User: The target is a cytidyltransferase-like domain-containing protein.

Target sequence: MTKVMLFGTFDILHPGHEYVFKQARRYGDHLTVVIARDATVLKIKKHCPVNSEKERVKNLKKTGLVNKVVLGNLGDKLVVVKKAKPNIIVLGYDQNNFIDELRAEFPKIKIVRLKSYYPKKYKSSLMTNYEKNSATHRHHQ

Starting minibinder: GMSEEELLEEALRRFREMFREAPLEPYFEEFKGYGEMAFYRVKREMPGLSDKEVLEVVDQIAFDTFFG

Predicted starting complex, target first:
Amino acid sequence: MTKVMLFGTFDILHPGHEYVFKQARRYGDHLTVVIARDATVLKIKKHCPVNSEKERVKNLKKTGLVNKVVLGNLGDKLVVVKKAKPNIIVLGYDQNNFIDELRAEFPKIKIVRLKSYYPKKYKSSLMTNYEKNSATHRHHQ
Amino acid sequence: GMSEEELLEEALRRFREMFREAPLEPYFEEFKGYGEMAFYRVKREMPGLSDKEVLEVVDQIAFDTFFG
Repeated sequence: MTKVMLFGTFDILHPGHEYVFKQARRYGDHLTVVIARDATVLKIKKHCPVNSEKERVKNLKKTGLVNKVVLGNLGDKLVVVKKAKPNIIVLGYDQNNFIDELRAEFPKIKIVRLKSYYPKKYKSSLMTNYEKNSATHRHHQ
Repeated sequence: GMSEEELLEEALRRFREMFREAPLEPYFEEFKGYGEMAFYRVKREMPGLSDKEVLEVVDQIAFDTFFG
């Protein structure tokens, strides 16, 4: 069994998410998706999701595209990684700071980047210069 | 500055471009309402922002909602 794990908010699901899950399944036969807690999203992104964490878990399970859906940890975000012991972690293009932490703590886990997951959005805002990493950070708490 | 209607139209134009780059443009009309909700939430909850700041915050909320 090759265990694949990926992380996200997955608030409003759309065909782009379906594409991402299918691409992740090409790397292994068991896909676990970690859903960010409401409190974590609010703290990092400064706004609440449209759907609660319970609804986001329920909606993702209904797709039938993933093997397991779990909620992230409010404290140490690596607890779910330590518990599941994935062989491969799939990260979006914008999850750069999480990569460094994962490599430091889990050097044997293979990290795969999915470049086609999200738009090549141009952001010229003040937030873009400082918040680029926070839009991708689900690692804190 | 821009009228509220003009600012909303620009926010939705940016949201459509985000979907085009994904590429999800055929689905934009189905999800357009979430862009409108984000815009009005920002206007209501952050009344001191400039037009530029409103657009930037709405972009961020839309990105987080769909691609976070």

Advisor: Every structure and binding outcome here is a computational prediction, not a measurement.

User: Which way, if any, would Gln60→Trp move predicted binding?

Advisor: Sharply downward. Gln60, in the binder's third helix, rests against target Met127, while the variant has no reliable pose. The bulky indole may not fit there.

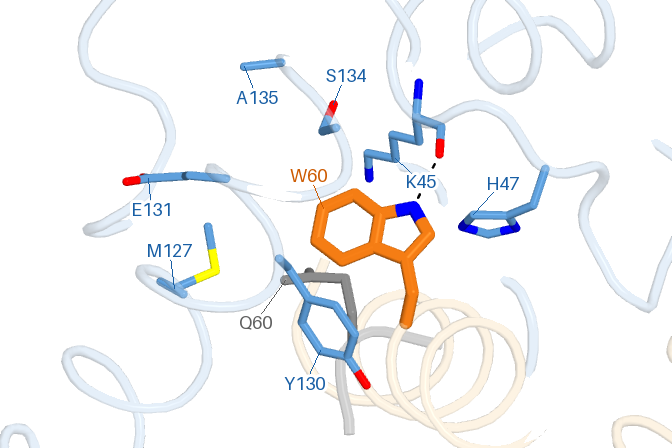
Gln60→Trp near target Met127 and Tyr130, with the old side chain gray, the new one orange and target residues blue. In every panel, a dashed line is a polar contact in that particular model; some don't hold up in repeat predictions, and the text doesn't count them.

User: Is Phe31→Tyr/Arg41→Lys/Glu45→Lys expected to increase affinity?

Advisor: Yes, and this becomes the current lead. All three lie in the second helix. Tyr31 keeps the ring's contacts with target Ile12 and His14 and adds a hydrogen bond to the Leu13 backbone, plausibly through its hydroxyl. Binder Lys45 meets target Tyr130, where glutamate had no lasting contact, while position 41 stays peripheral. No single change can be credited.

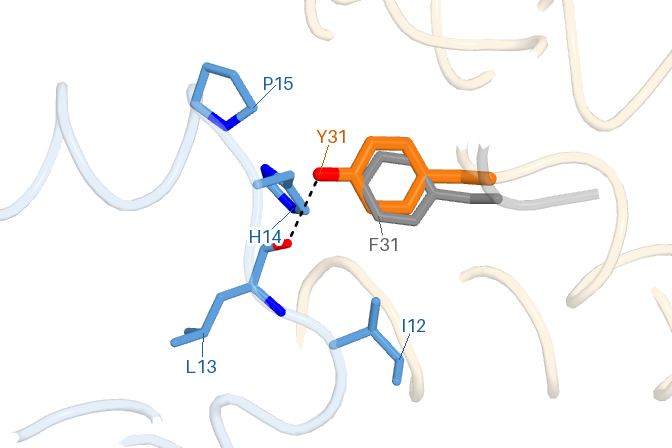
Phe31→Tyr beside target Ile12, Leu13 and His14.

User: What is the predicted verdict on Glu21→Ile/Lys41→Gln/Gln60→Glu?

Advisor: Strongly detrimental, with no dependable pose. In the current lead, first-helix Glu21 contacts target Pro119, and Gln60 hydrogen-bonds to the target's Ser124 backbone. Glutamate lacks the amide's donor group, which might matter, though the other changes could be responsible.

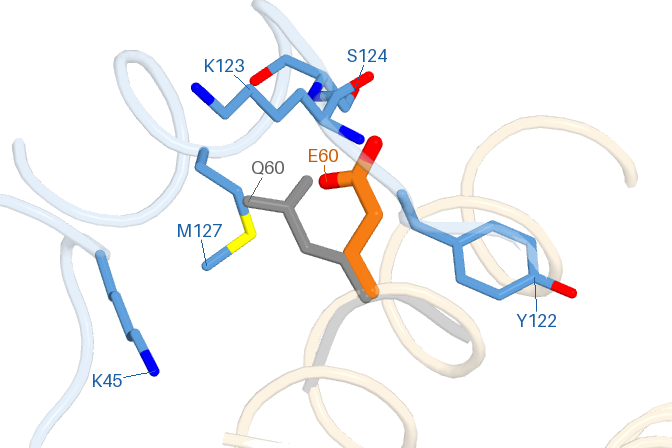
Gln60→Glu overlaid on the earlier pose, near target Tyr122, Lys123 and Ser124.

User: Where would Ala22→Trp/Ile61→Tyr/Phe66→Lys take predicted binding?

Advisor: Far downward, and the binder cannot be placed with confidence. Trp22 adds bulk at the end of the first helix. In the third, Ile61 had rested on target His47, and Phe66 on Ile12 and His14, a largely nonpolar contact that lysine probably suits poorly.

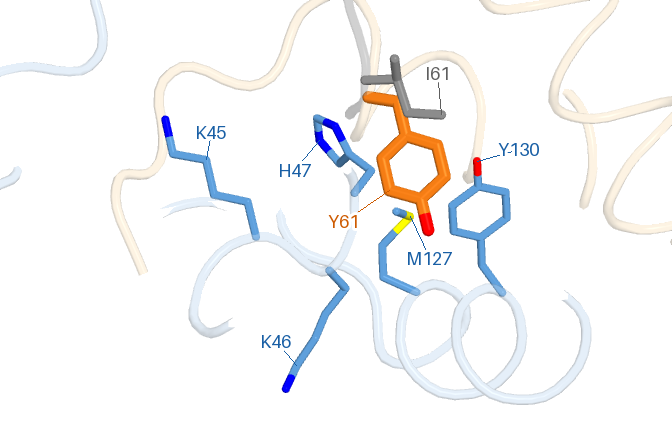
Ile61→Tyr overlaid on the earlier pose, near target His47, Met127 and Tyr130.

User: Should we expect higher affinity from Glu21→Val/Ala22→Phe/Thr65→Phe?

Advisor: No; a large decrease is expected. Val21 trades target Pro119 for Tyr117 and Tyr118, and Phe22 only grazes the target. Third-helix Phe65 reaches target His14 but loses threonine's backbone hydrogen bond with Ile12. Neighboring Phe66 also loses Ile12, suggesting that the added ring crowds it out.

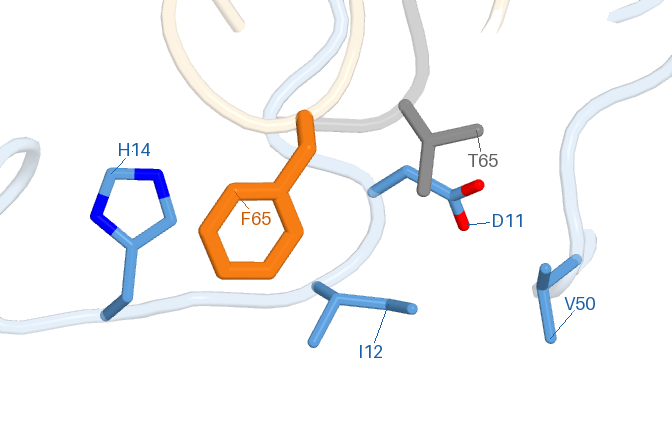
Thr65→Phe beside target Ile12 and His14.

User: And the computed verdict on Pro23→Gly?

Advisor: Beneficial, so it joins the current lead. Proline, in the loop after the first helix, touched target Tyr117, whereas glycine makes no lasting contact. The contacts don't explain the gain; a more flexible turn may let the helices settle better.

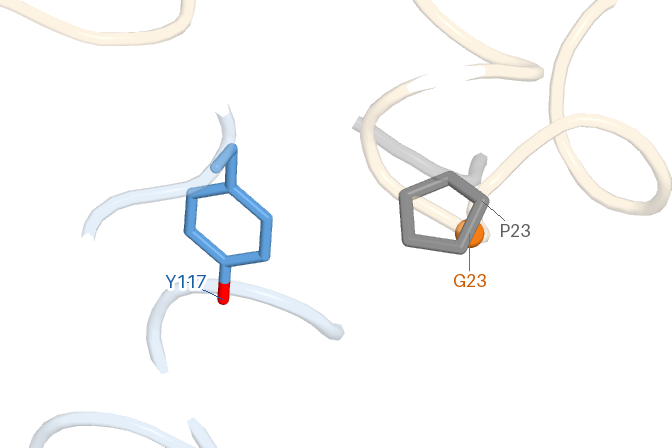
Pro23→Gly near target Tyr117.

User: In what direction would Met18→Tyr/Ala22→Met/Lys41→Ala/Ile61→Tyr move predicted binding?

Advisor: Steeply downward, leaving no trustworthy pose. Binder positions 18, 22 and 41 only skimmed the target, but Ile61 nestled among target His47, Met127 and Tyr130. Both variants with Tyr61 fare badly, hinting at limited room, though neither isolates it.

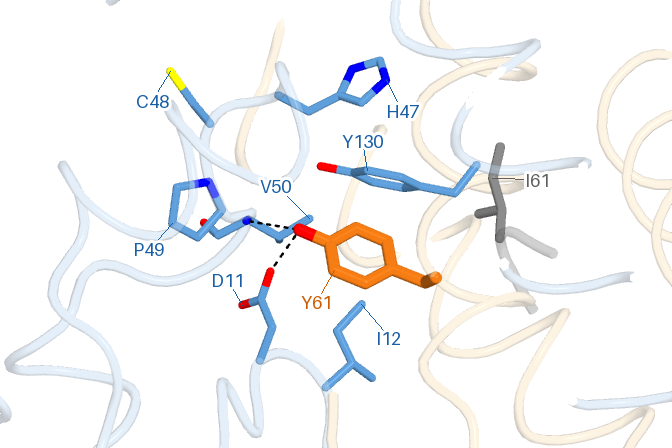
Ile61→Tyr near target His47 and Tyr130.

User: Is Lys41→Glu/Lys45→Tyr/Glu56→Trp expected to strengthen binding?

Advisor: No; much weaker binding is expected. Glu41 stays marginal, Tyr45 extends from target Tyr130 to Asn133, Ser134 and His137, and third-helix Trp56 spreads over target Lys121, Tyr122, Leu126 and Met127. These wider contacts don't explain the loss, but they show that touching more is not enough.

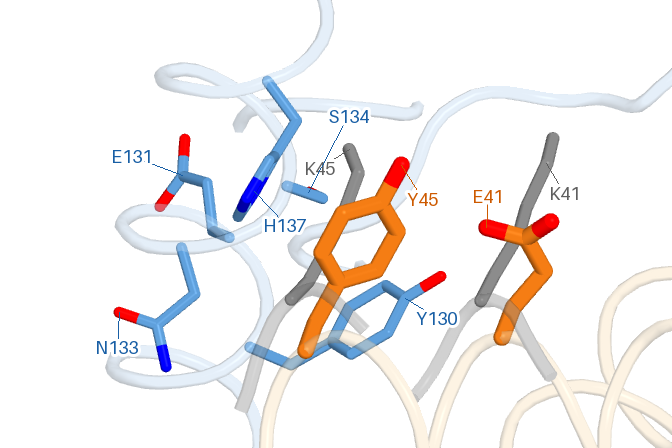
Lys45→Tyr/Lys41→Glu near target Tyr130, Asn133 and Ser134.

User: How do the predictions judge Lys45→Arg/Met46→Phe/Asp59→Tyr?

Advisor: Highly detrimental. The binder shifts, and position 45 and its loop neighbor 46 leave target Tyr130. Arg45 instead bonds to the target's Pro49 backbone, while Phe46 brushes Cys48. Third-helix Tyr59 finds no stable partner, and that helix loses contacts with target Leu126, Met127 and Tyr130, which may account for the drop.

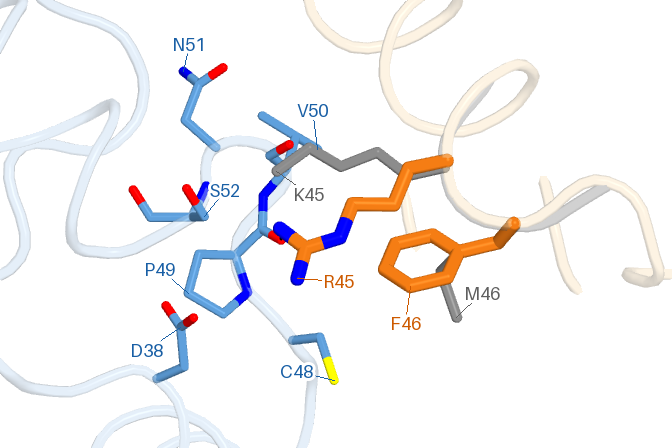
Lys45→Arg/Met46→Phe near target Cys48 and Pro49, with the old binder overlaid on the new pose.

User: Which way would Tyr31→Phe/Lys41→Arg/Phe66→Tyr send predicted binding?

Advisor: A long way down, with no credible pose. The first two changes restore starting residues, removing the hydroxyl that likely bonded to target Leu13. Tyr66 adds a hydroxyl near target Ile12 and His14, where it may lack a partner.

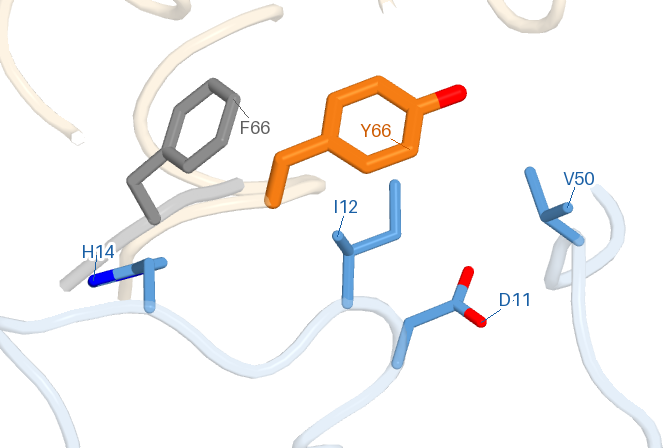
Phe66→Tyr beside target Ile12 and His14.

User: Is an affinity gain expected from Gly35→Ala/Ala38→His/Asp59→Tyr/Phe63→Tyr?

Advisor: Yes, and all four enter the current lead. Third-helix Tyr63 moves from target Tyr118 and Tyr122 to Pro119, Lys120 and Lys121, hydrogen-bonding to the Pro119 backbone. Tyr59 now rests on target Tyr122, which aspartate only skimmed, and binder Glu56 gains a hydrogen bond to that tyrosine. In the second helix, Ala35 makes no lasting contact but may steady the fold, and His38 grazes target Val50. Tyr59 also featured in a losing variant, so context seems to matter.

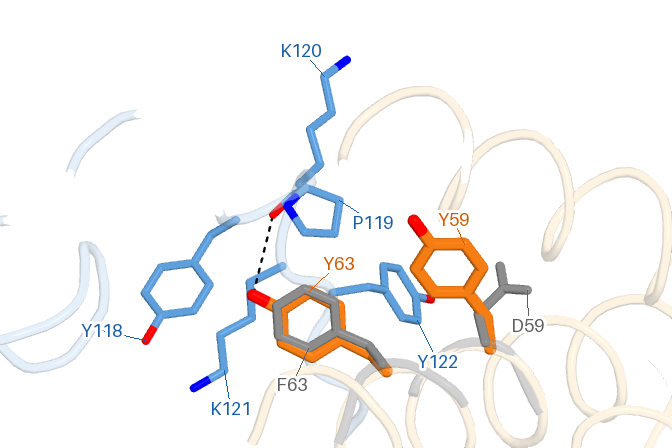
Phe63→Tyr/Asp59→Tyr along target Pro119, Lys120, Lys121 and Tyr122.

User: Predicted verdict on Tyr31→Phe/Gln60→Asn/Ile61→Val?

Advisor: Very detrimental; no convincing pose emerges. Each change trims a side chain that contacts the target. Phe31 lacks the hydroxyl for target Leu13, Asn60 may fall short of the Ser124 backbone, and Val61 offers less surface to His47, Met127 and Tyr130.

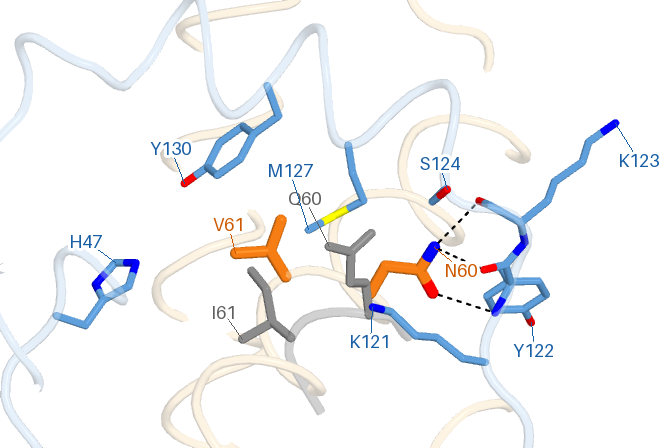
Gln60→Asn/Ile61→Val near target His47, Ser124, Met127 and Tyr130.

User: How would predicted binding move with Leu24→Asp/Arg44→Lys/Phe66→Ile?

Advisor: Sharply downward, and the pose becomes uncertain. Leu24, opening the second helix, lay against target His14 and Pro15, where a short, charged side chain probably fits poorly. Ile66 removes the ring from the same patch, while Arg44 had no lasting contact to lose.

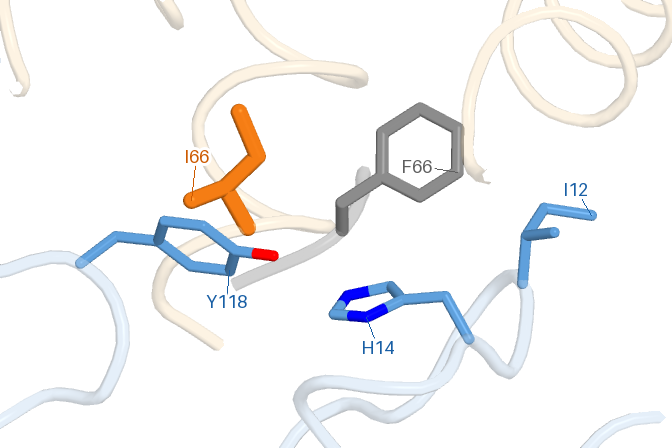
Phe66→Ile near target Ile12 and His14.

User: Is Glu56→Met expected to raise affinity?

Advisor: No; a large decrease is expected. Glutamate lay against target Tyr122 and hydrogen-bonded to it. Methionine meets target Leu126 instead, and the binder shifts. As this is the only change, the polar link probably helps hold the current lead in place.

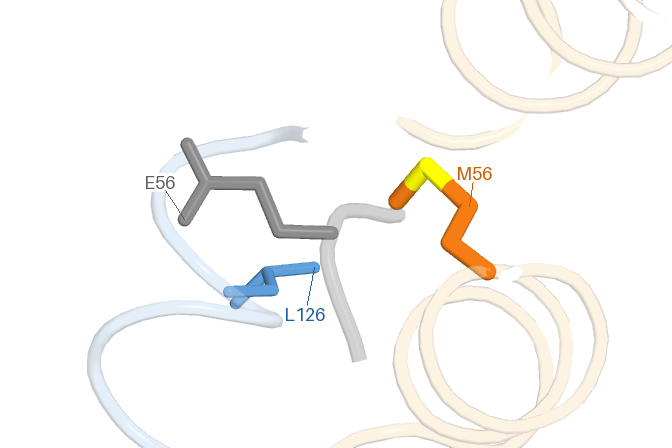
Glu56→Met near target Leu126, with the old binder overlaid on the new pose.

User: What verdict is computed for Glu56→Pro/Tyr59→Phe/Phe66→Val?

Advisor: Heavily detrimental. Pro56 and Phe59 still touch target Tyr122, but the hydrogen bond from position 56 is gone, and proline may strain the helix. The smaller Val66 keeps target His14 but loses Ile12 and the backbone bond to His17.

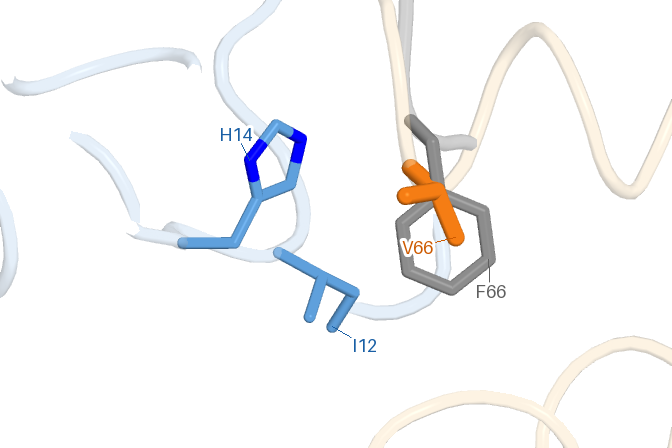
Phe66→Val beside target Ile12 and His14.

User: In what direction does Tyr63→Lys move predicted binding?

Advisor: Downward, though less steeply than the previous step. Lysine keeps the hydrogen bond to target Pro119 but loses Lys120 and Lys121, and binder Glu56 loses its bond to target Tyr122. The ring's broad surface seems to matter, and a positive charge may be unwelcome beside those lysines.

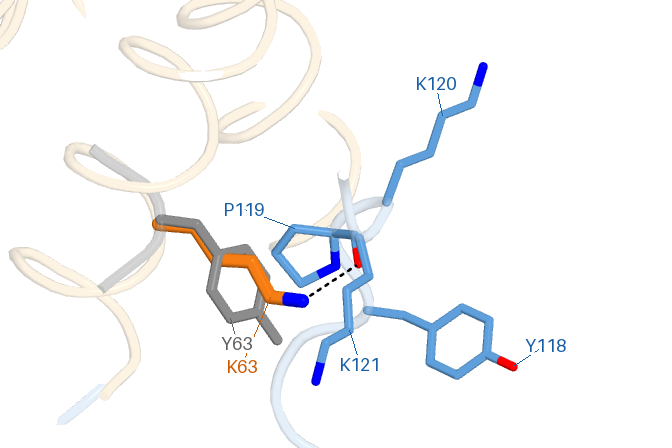
Tyr63→Lys near target Pro119, Lys120 and Lys121.

User: Is Met18→Arg/Glu21→Asp/Phe66→Leu expected to improve affinity?

Advisor: No; a large drop is expected. In the first helix, Arg18 moves from target Pro119 to Tyr118, and the shorter Asp21 loses Pro119 and the bond to the Lys120 backbone. Leu66 keeps target Ile12 and His14 but loses the backbone bond to His17. The hydrogen bonds from binder Glu56 and Tyr63 also vanish, suggesting a wider loosening.

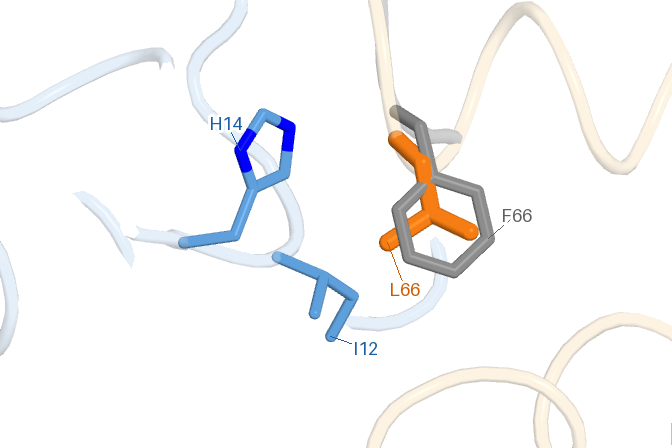
Phe66→Leu beside target Ile12 and His14.

User: Which design comes out best, and what does this target want?

Advisor: The best carries Pro23→Gly/Phe31→Tyr/Gly35→Ala/Ala38→His/Arg41→Lys/Glu45→Lys/Asp59→Tyr/Phe63→Tyr. It is predicted to bind far better than the start, with a confidently modelled interface.

Final sequence: GMSEEELLEEALRRFREMFREAGLEPYFEEYKGYAEMHFYKVKRKMPGLSDKEVLEVVYQIAYDTFFG

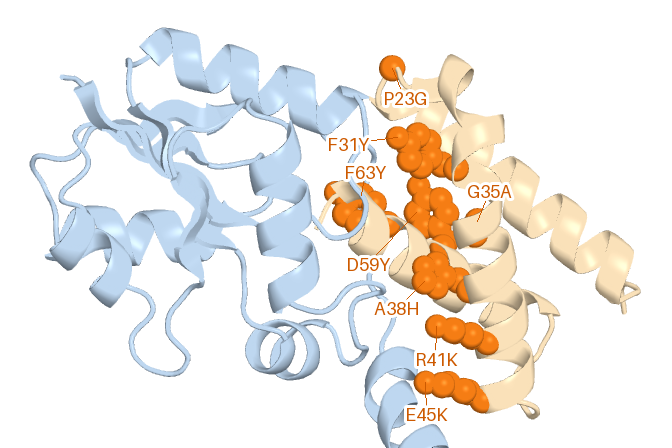
The whole final complex, with the target pale blue, the binder pale orange and side chains that differ from the start as orange spheres.

Around target Ile12, His14 and Pro15, the predictions favor nonpolar and aromatic binder residues: Leu24, Phe66 and Tyr31, which also bonds to the Leu13 backbone. A small Thr65 keeps its backbone bond with Ile12. Every variant replacing Phe66 scores worse, although each carries other changes.

Along target Pro119 to Tyr122, they favor binder Met18 and Glu21, rings at 59, 63 and 67, and a hydrogen-bonding glutamate at 56. Glycine is preferred to proline in the turn at 23.

Toward target Ser124, Met127 and Tyr130, they favor an amide with glutamine's reach at 60 and a branched, medium-sized Ile61. Binder Lys45 pairs with target Glu131, and binder Asp64, which no step alters, pairs with target Lys45.

The clearest things to avoid, each predicted from a single change, are tryptophan at 60, methionine at 56 and lysine at 63. Combined changes also caution against bulk at 22, 61 and 65, and against adding contacts at the cost of the existing hydrogen bonds.